# Nanobody recognition of a DUF2190 family protein

The target was a DUF2190 family protein from Moraxellaceae, possibly a single domain of it.

Target sequence: MANTTKSAIVAVTMLAMSELIGNRFVSAKGKQATADDPIFGIVPVDAKQGESVAVEILGVGIVESGGAIERGDKVGSDAQGCAVKSETGQFIALSSASGANEPVKVLLR

Starting nanobody, numbered sequentially along the chain: DVQLQESGGGLVQAGGSLRLSCAASGSFSDLSSSGWWRQAPGKEREFVARISSSGSTYLADSVKGRFTISIDSAENTLALQMNRLKPEDTAVYYCFAWGDDTYWGQGTQVTVSS

The predicted pose of the binder on its target:
């Protein structure tokens, strides 16, 4: 459920430089993020290379998990652009996942 | 706010087929992803299948080649076609959707007898 009083998401348009899978992290190079990439934001929908796509960069986004995550964990990208618990992760999980392939809300700053 | 309602569950013999449907109060085209989870008695929930807004499908290894996920745009329903069912597929199946939030249905029972 969207937060109806305090949540905002800022999105910017980016040219997809590779195929992008929705609800995964994207790098500033316009490619699906890989492990330890600096993350630009979350792409909310699939995109083909060469398409313009909105990328969520601020607020609360939904990202597919790559493994178990607890609320409050720091999260970063795995090799496929999915959210995983990471001691050096850029973002904070606002919800939990018991394993891979689950939605996780993350705070984008 | 999206409400999801599953249907199509029931009792079937091993080797048989079932088709589950999920109706949504909003359009599936407005959702980024939708799919199915299942939970067997005494077990943790298990991802089954997901379909993205572009039509890309993702299936759990345990069901690949046997299950197919699709969206019927005309009927605005999400479907799970389950073939060659095994007793191990016995579970409550839940429809889920990702949009501005995450949504789940109440579940439909599938029982596969040997």
């Amino acid at each position: 459920m969207a937060n109806t009083t305090k949540s905002a998401i800022v999105a910017v348009t980016m040219l997809a430089m590779s195929e992008l899978i929705g609800n995964r992290f994207v790098s500033a190079k316009g490619k699906q993020a890989t492990a330890d990439d600096p993350i630009f934001g979350i792409v909310p929908v699939d995109a083909k290379q060469g398409e313009s796509v909105a990328v969520e960069i601020l607020g609360v986004g939904i990202v597919e998990s790559g493994g178990a995550i607890e609320r409050g964990d720091k999260v970063g990208s795995d090799a496929q652009g999915c959210a995983v618990k990471s001691e050096t992760g850029q973002f904070i999980a606002l919800s939990s996942a018991s394993g891979a392939n689950e939605p996780v809300k993350v705070l984008l700053r | 706010d999206v409400q999801l309602q599953e249907s199509g569950g029931g009792l079937v013999q091993a080797g048989g087929s079932l088709r589950l449907s999920c109706a949504a109060s909003g359009s599936f085209s407005d959702l980024s992803s939708s799919g199915w989870w299942r939970q067997a008695p005494g077990k943790e929930r298990e991802f089954v299948a997901r379909i993205s807004s572009s039509g890309s499908t993702y299936l759990a290894d345990s069901v690949k080649g046997r299950f197919t996920i699709s969206i019927d745009s005309a009927e605005n329903t999400l479907a799970l076609q389950m073939n060659r069912l095994k007793p191990e597929d016995t579970a409550v199946y839940y429809c889920f959707a990702w949009g501005d939030d995450t949504y789940w249905g109440q579940g439909t029972q599938v029982t596969v007898s040997s």

All structures and binding outcomes here were predicted by computer, and none was measured.

## Round 1: S56R/Y58I

Next to the starting nanobody, the S56R/Y58I variant was predicted to bind the target better. In the binder's CDR2, Ser56 had only grazed target Asp46, whereas Arg56 formed a salt bridge with target Glu19 and packed against Ile21. Position 58 made only faint contacts as either tyrosine or isoleucine. Arginine's reach and charge offered the likeliest explanation, although the pose shifted and neither edit was tested alone. This variant became the current lead.

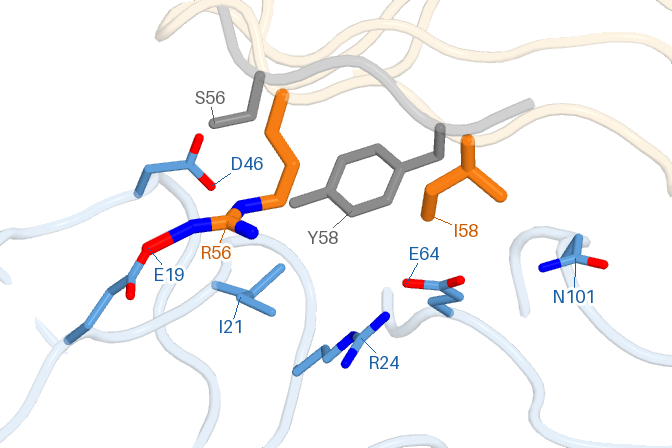
S56R/Y58I near target Glu19, Ile21, Asp46 and Asn101, with old side chains gray, new ones orange and target residues blue. Only one of the repeated predictions is pictured each time, with dashes for its possible hydrogen bonds; the text follows the consensus of the predictions, so the two can differ.

## Round 2: D101W

When D101W was assessed, the variant was predicted to bind much less strongly than the current lead. Asp101 in CDR3 had formed a salt bridge with target Lys105; tryptophan packed against target Thr5 instead. The new packing apparently could not repay the loss of the charge pair, and the edit was dropped.

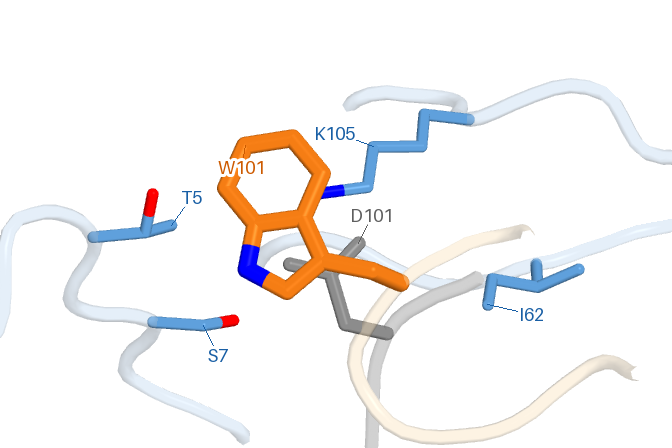
D101W near target Thr5, Ile62 and Lys105.

## Round 3: S33R/T102A

Predicted binding improved after S33R/T102A. In CDR1, Ser33 had scarcely reached target Asn23. Arg33 hydrogen-bonded to the backbone of target Gly22 and both packed against and formed a salt bridge with Glu64, despite lying near the target's positively charged Arg24. In CDR3, Ala102 packed on target Pro103 as threonine had, while framework Trp37 gained packing on target Asn101. The new arginine contacts probably mattered most, though the edits were not separated. Both entered the current lead.

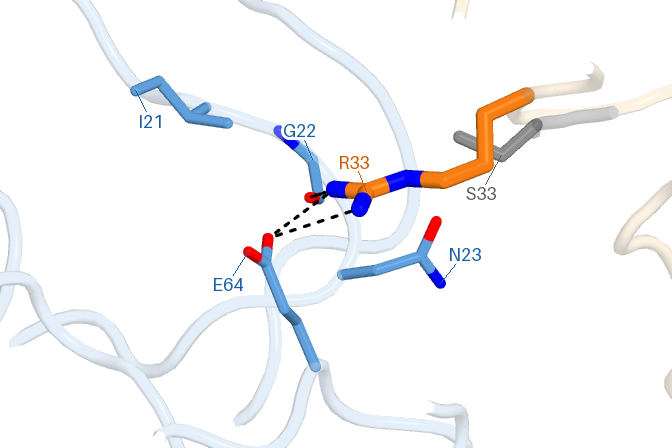
S33R near target Gly22, Asn23 and Glu64.

## Round 4: S32Y/G99D

Compared with the current lead, the S32Y/G99D variant was predicted to bind far worse. Tyrosine at CDR1 position 32 lost serine's hydrogen bond to target Asn23, and CDR3 position 99 remained only loosely in touch with target Ile62. The pose shifted: binder Arg33 exchanged its salt bridge to Glu64 for one to Asp46, and binder Trp37 lost its packing on target Glu102. The rearranged interface seemed a poorer fit, and neither edit was kept.

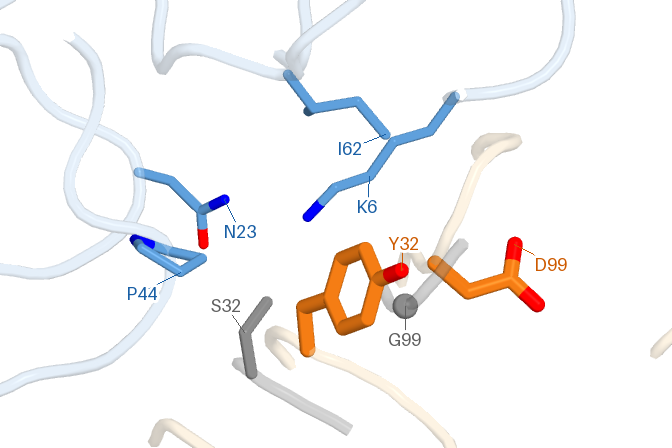
S32Y/G99D near target Lys6, Asn23, Pro44 and Ile62.

## Round 5: S52N/W98F

The S52N/W98F variant was expected to bind much less strongly than the current lead. Ser52 in CDR2 had hydrogen-bonded to target Asp46, and Trp98 in CDR3 had packed across target Asn23, Ile62, Glu64, Glu102 and Pro103. A smaller ring might cover that patch poorly, but the variant could not be placed reliably, so the cause remained open. Both edits were discarded.

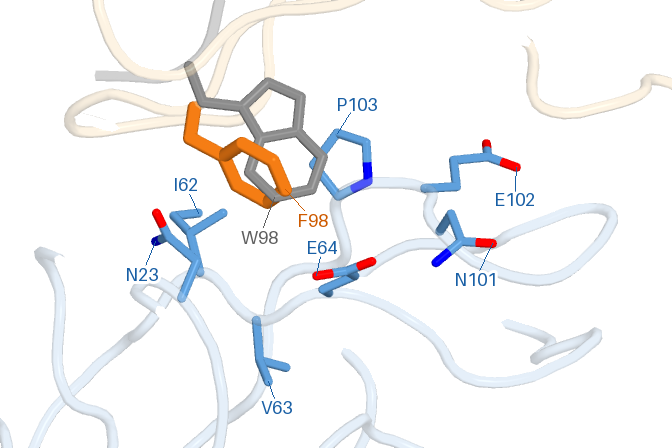
W98F near target Asn23, Ile62, Glu64, Glu102 and Pro103.

## Round 6: S52A/D101I

Modelled binding deteriorated sharply after S52A/D101I. Alanine lacked the hydroxyl that had bonded to target Asp46, and isoleucine lacked the charge that had paired with target Lys105. No dependable pose emerged to show which loss mattered more, and the current lead stood.

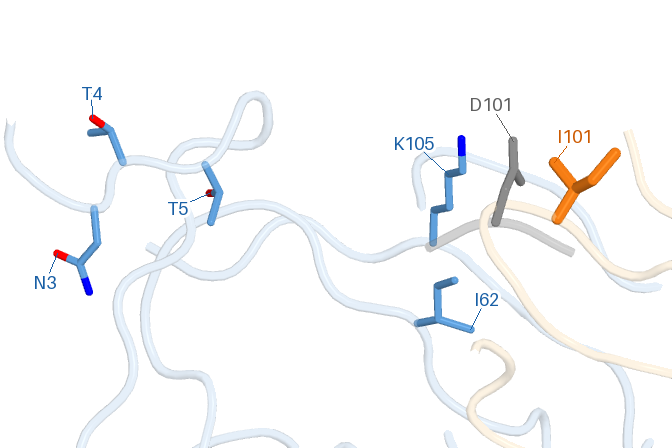
D101I near target Thr5, Ile62 and Lys105.

## Round 7: R33K/D101G

Next to the current lead, the R33K/D101G variant was predicted to bind worse. Lys33 kept the hydrogen bond to the target's Gly22 backbone and added one to Asn23, but no longer engaged Glu64. Gly101 gave up the salt bridge with target Lys105. Elsewhere, binder Ser32 gained a hydrogen bond to the backbone of target Pro44, and binder Tyr103 packed on target Asn3. These gains may have softened the loss of the charge pairs, but the edits were not retained.

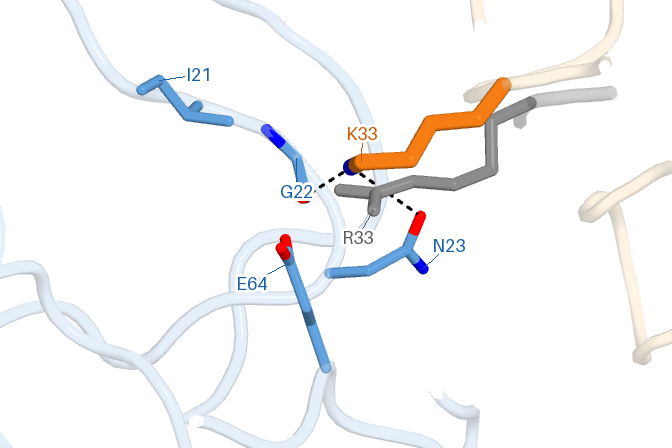
R33K near target Gly22, Asn23 and Glu64.

## Round 8: S52Y

With S52Y, the binder was computed to hold the target far less strongly than the current lead did. Tyrosine packed on target Ile21 and Asp46 but lost serine's hydrogen bond to Asp46, and binder Trp37 lost its packing on target Asn101. Tyrosine also carries a hydroxyl, so the site appeared to need that group close to the backbone. Ser52 stayed.

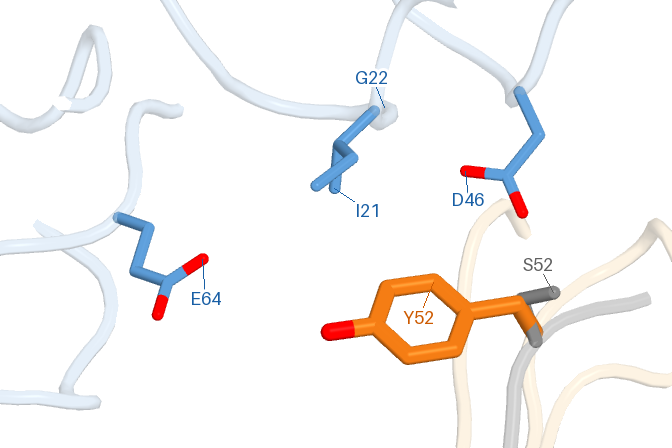
S52Y near target Ile21 and Asp46.

## Round 9: R56Y/A102I

Predicted binding fell steeply after R56Y/A102I. Tyr56 merely brushed target Asp46, giving up arginine's salt bridge with Glu19 and packing on Ile21. Ile102 packed on target Ile62 as well as Pro103, while binder Trp37 lost its packing on target Asn101. The missing salt bridge was a plausible cause, although the larger side chain at 102 could have contributed. Neither edit was carried forward.

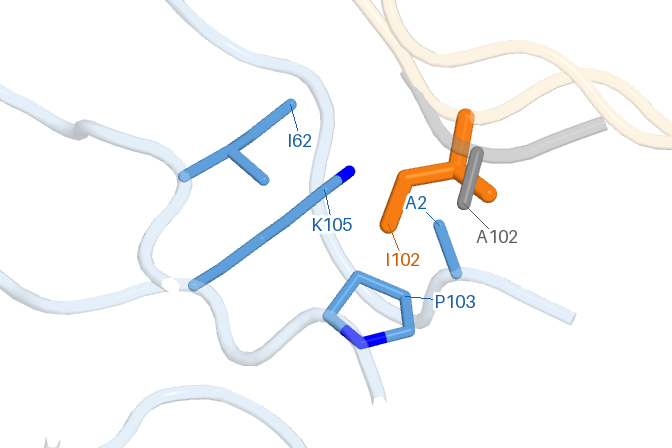
A102I near target Ile62, Pro103 and Lys105.

## Round 10: S32Y

Against the current lead, the S32Y variant was predicted to bind much worse. The ring packed on target Pro44 and Val45, but serine's hydrogen bond to Asn23 disappeared. Binder Arg33 gained a hydrogen bond to Asn23, and binder Arg45 a salt bridge with target Glu102, yet these apparently did not compensate. Tyrosine alone was thus enough for a loss like that of round 4, and Ser32 was retained.

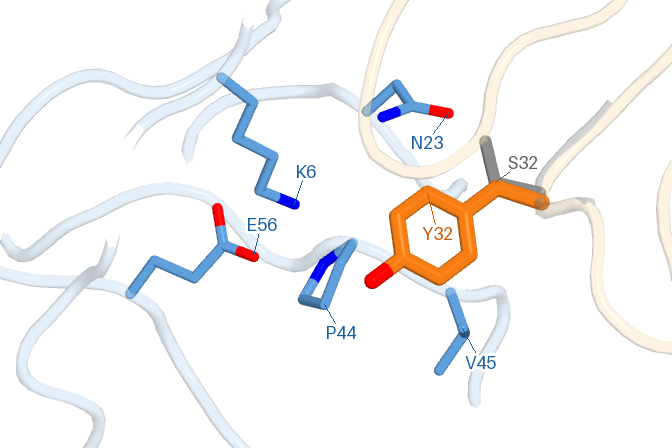
S32Y near target Asn23, Pro44 and Val45.

## Round 11: I58K

On assessment, the I58K variant was expected to bind more strongly than the current lead. Ile58 in CDR2 had made no lasting contact with the target, whereas lysine hydrogen-bonded to target Asn101. Its long, flexible side chain probably put an idle position to use by bringing a donor within reach. This variant became the current lead.

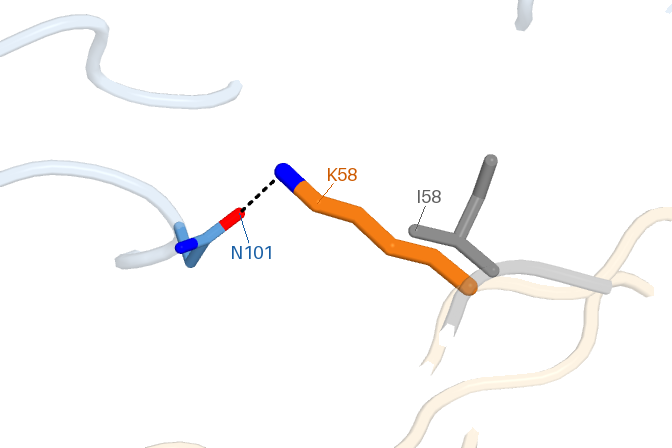
I58K near target Asn101.

## Round 12: W98K/D100Y

Computed binding deteriorated greatly after W98K/D100Y. Lysine removed the broad ring that had lain across target Ile62, Pro103 and their neighbors. Tyrosine replaced CDR3 Asp100, whose backbone had hydrogen-bonded to that of target Lys6. The pose was too uncertain to explain the result, and both edits were dropped.

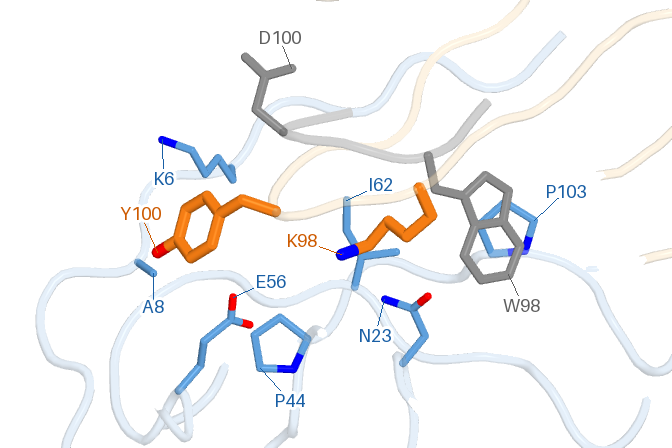
W98K/D100Y near target Lys6, Asn23, Ile62 and Pro103.

## Round 13: R33K/R56S

Beside the current lead, the R33K/R56S variant was predicted to bind far worse. Lys33 held the target's Gly22 backbone but not Glu64, and Ser56 fell short of target Glu19 and Ile21. Binder Arg50 also lost its salt bridge with Glu64. Releasing both glutamates probably accounted for the decline, and the current lead was unchanged.

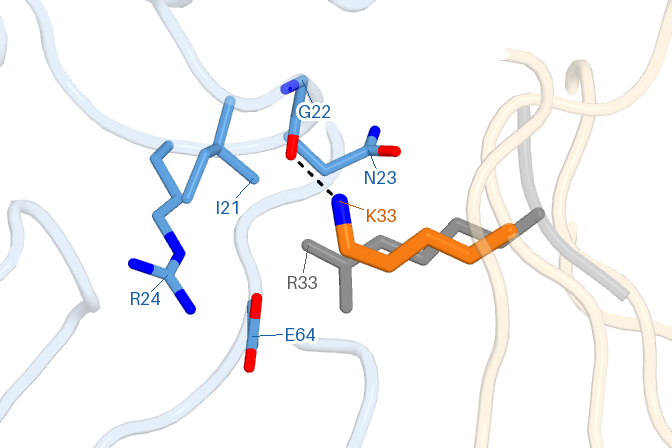
R33K near target Gly22, Arg24 and Glu64.

## Round 14: R33L

The R33L variant was modelled as binding much less strongly than the current lead. Leucine could form neither the hydrogen bond to target Gly22 nor the salt bridge with Glu64, and it made only glancing contact there. This single edit suggested that arginine's polar contacts outweighed any repulsion from target Arg24. Arg33 stayed.

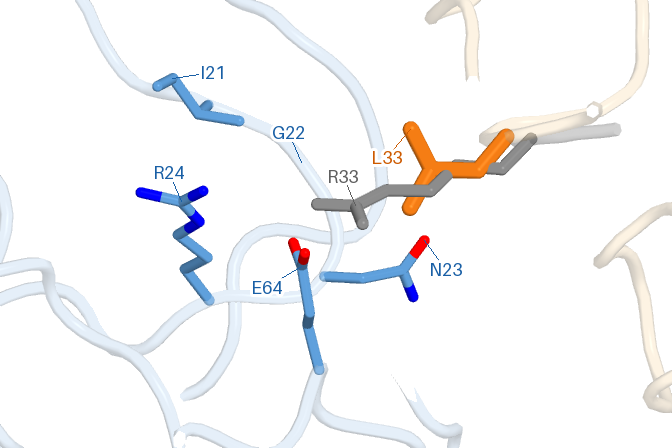
R33L near target Gly22, Asn23, Arg24 and Glu64.

## Round 15: S32G/D101R

Predicted binding worsened markedly after S32G/D101R. Glycine lost the hydrogen bond to target Asn23, suggesting that small size was not sufficient at position 32. Arg101 reversed the charge that had paired with target Lys105 and only skimmed Ile62. Binder Asp100 also lost its backbone hydrogen bond to target Lys6. Any of these losses could have contributed, and neither edit was kept.

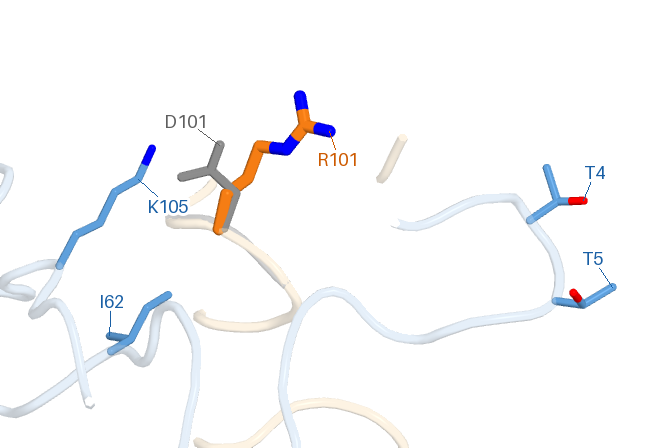
D101R near target Thr5, Ile62 and Lys105.

## Round 16: R33K/D100S

Relative to the current lead, the R33K/D100S variant was predicted to bind much worse. Lysine again reached target Gly22 but missed Glu64. Ser100 lost the backbone hydrogen bond to target Lys6, perhaps because the loop settled differently. Binder Arg50 gained a hydrogen bond to target Asn101, which seemed too little in return. The edits were discarded.

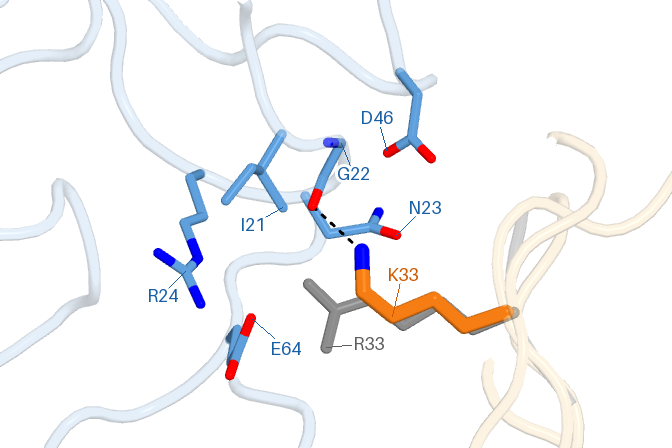
R33K near target Gly22, Arg24 and Glu64.

## Round 17: S32L

With S32L, the nanobody was expected to bind far less strongly than the current lead. Leucine lost the hydrogen bond to target Asn23 and rested only lightly against Pro44 and Val45. As with tyrosine, hydrophobic bulk appeared to be a poor substitute for a short polar side chain, and Ser32 remained.

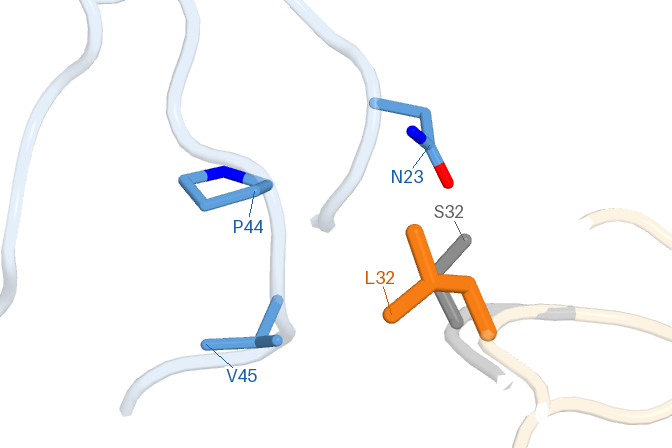
S32L near target Asn23, Pro44 and Val45.

## Round 18: S32K/R56Y

Modelled binding deteriorated substantially after S32K/R56Y. Lys32, although polar, did not restore the hydrogen bond to target Asn23. Tyr56 hydrogen-bonded to target Glu19 and packed on Glu19 and Asp46, but offered no salt bridge, and binder Arg33 lost its packing on target Glu64. The edits' separate effects could not be resolved, and both were dropped.

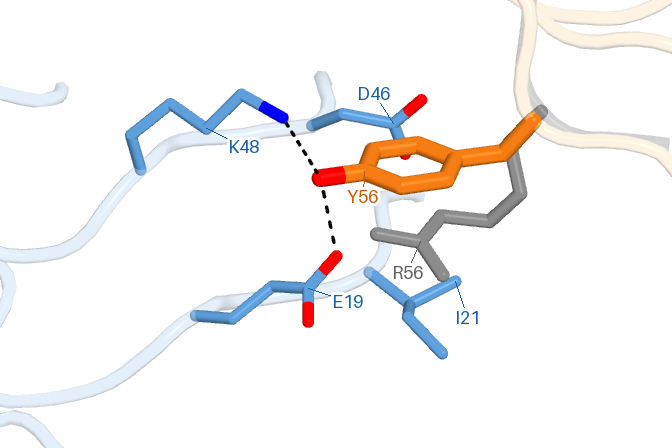
R56Y near target Glu19, Ile21 and Asp46.

## The final design

The best design overall was the round 11 variant, carrying S33R/S56R/Y58K/T102A. It was predicted to bind far better than the starting nanobody, with a confidently modelled interface.

Final sequence: DVQLQESGGGLVQAGGSLRLSCAASGSFSDLSRSGWWRQAPGKEREFVARISSSGRTKLADSVKGRFTISIDSAENTLALQMNRLKPEDTAVYYCFAWGDDAYWGQGTQVTVSS

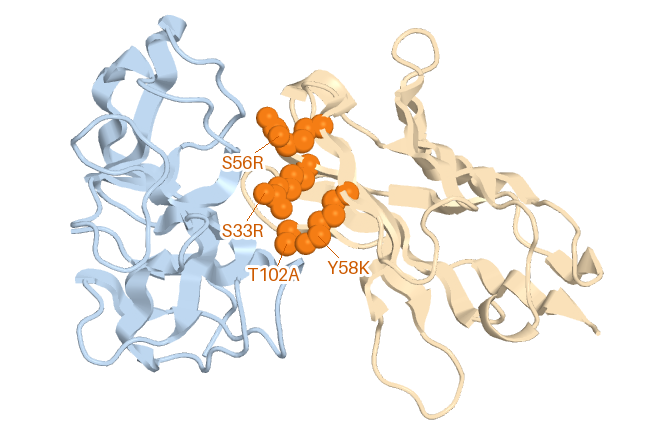
The whole final complex, with the target pale blue, the binder pale orange and side chains that differ from the start as orange spheres.

## What the target asked of a binder

The predictions favored long, basic side chains in CDR1 and CDR2: Arg33 for target Glu64 and the Gly22 backbone, Arg56 for Glu19 and Ile21, and Lys58 as a donor to Asn101. Binder Arg50 also paired with Glu64. Lysine at 33 never reproduced arginine's salt bridge.

They favored short polar side chains on the binder at Ser32, facing target Asn23, and Ser52, which shared target Asp46 with Ser54. In CDR3, they favored Asp101 opposite target Lys105 and, on the evidence of paired edits only, the broad Trp98 ring, Asp100 beside the target's Lys6 backbone and a small Ala102 on Pro103. Framework Trp37 and Phe47, never varied, packed around target Asn101.

The changes to avoid were added bulk at binder positions 32 and 52 and loss of charge at 33, 56 or 101. Wherever new packing came at the price of an established hydrogen bond or salt bridge, predicted binding fell.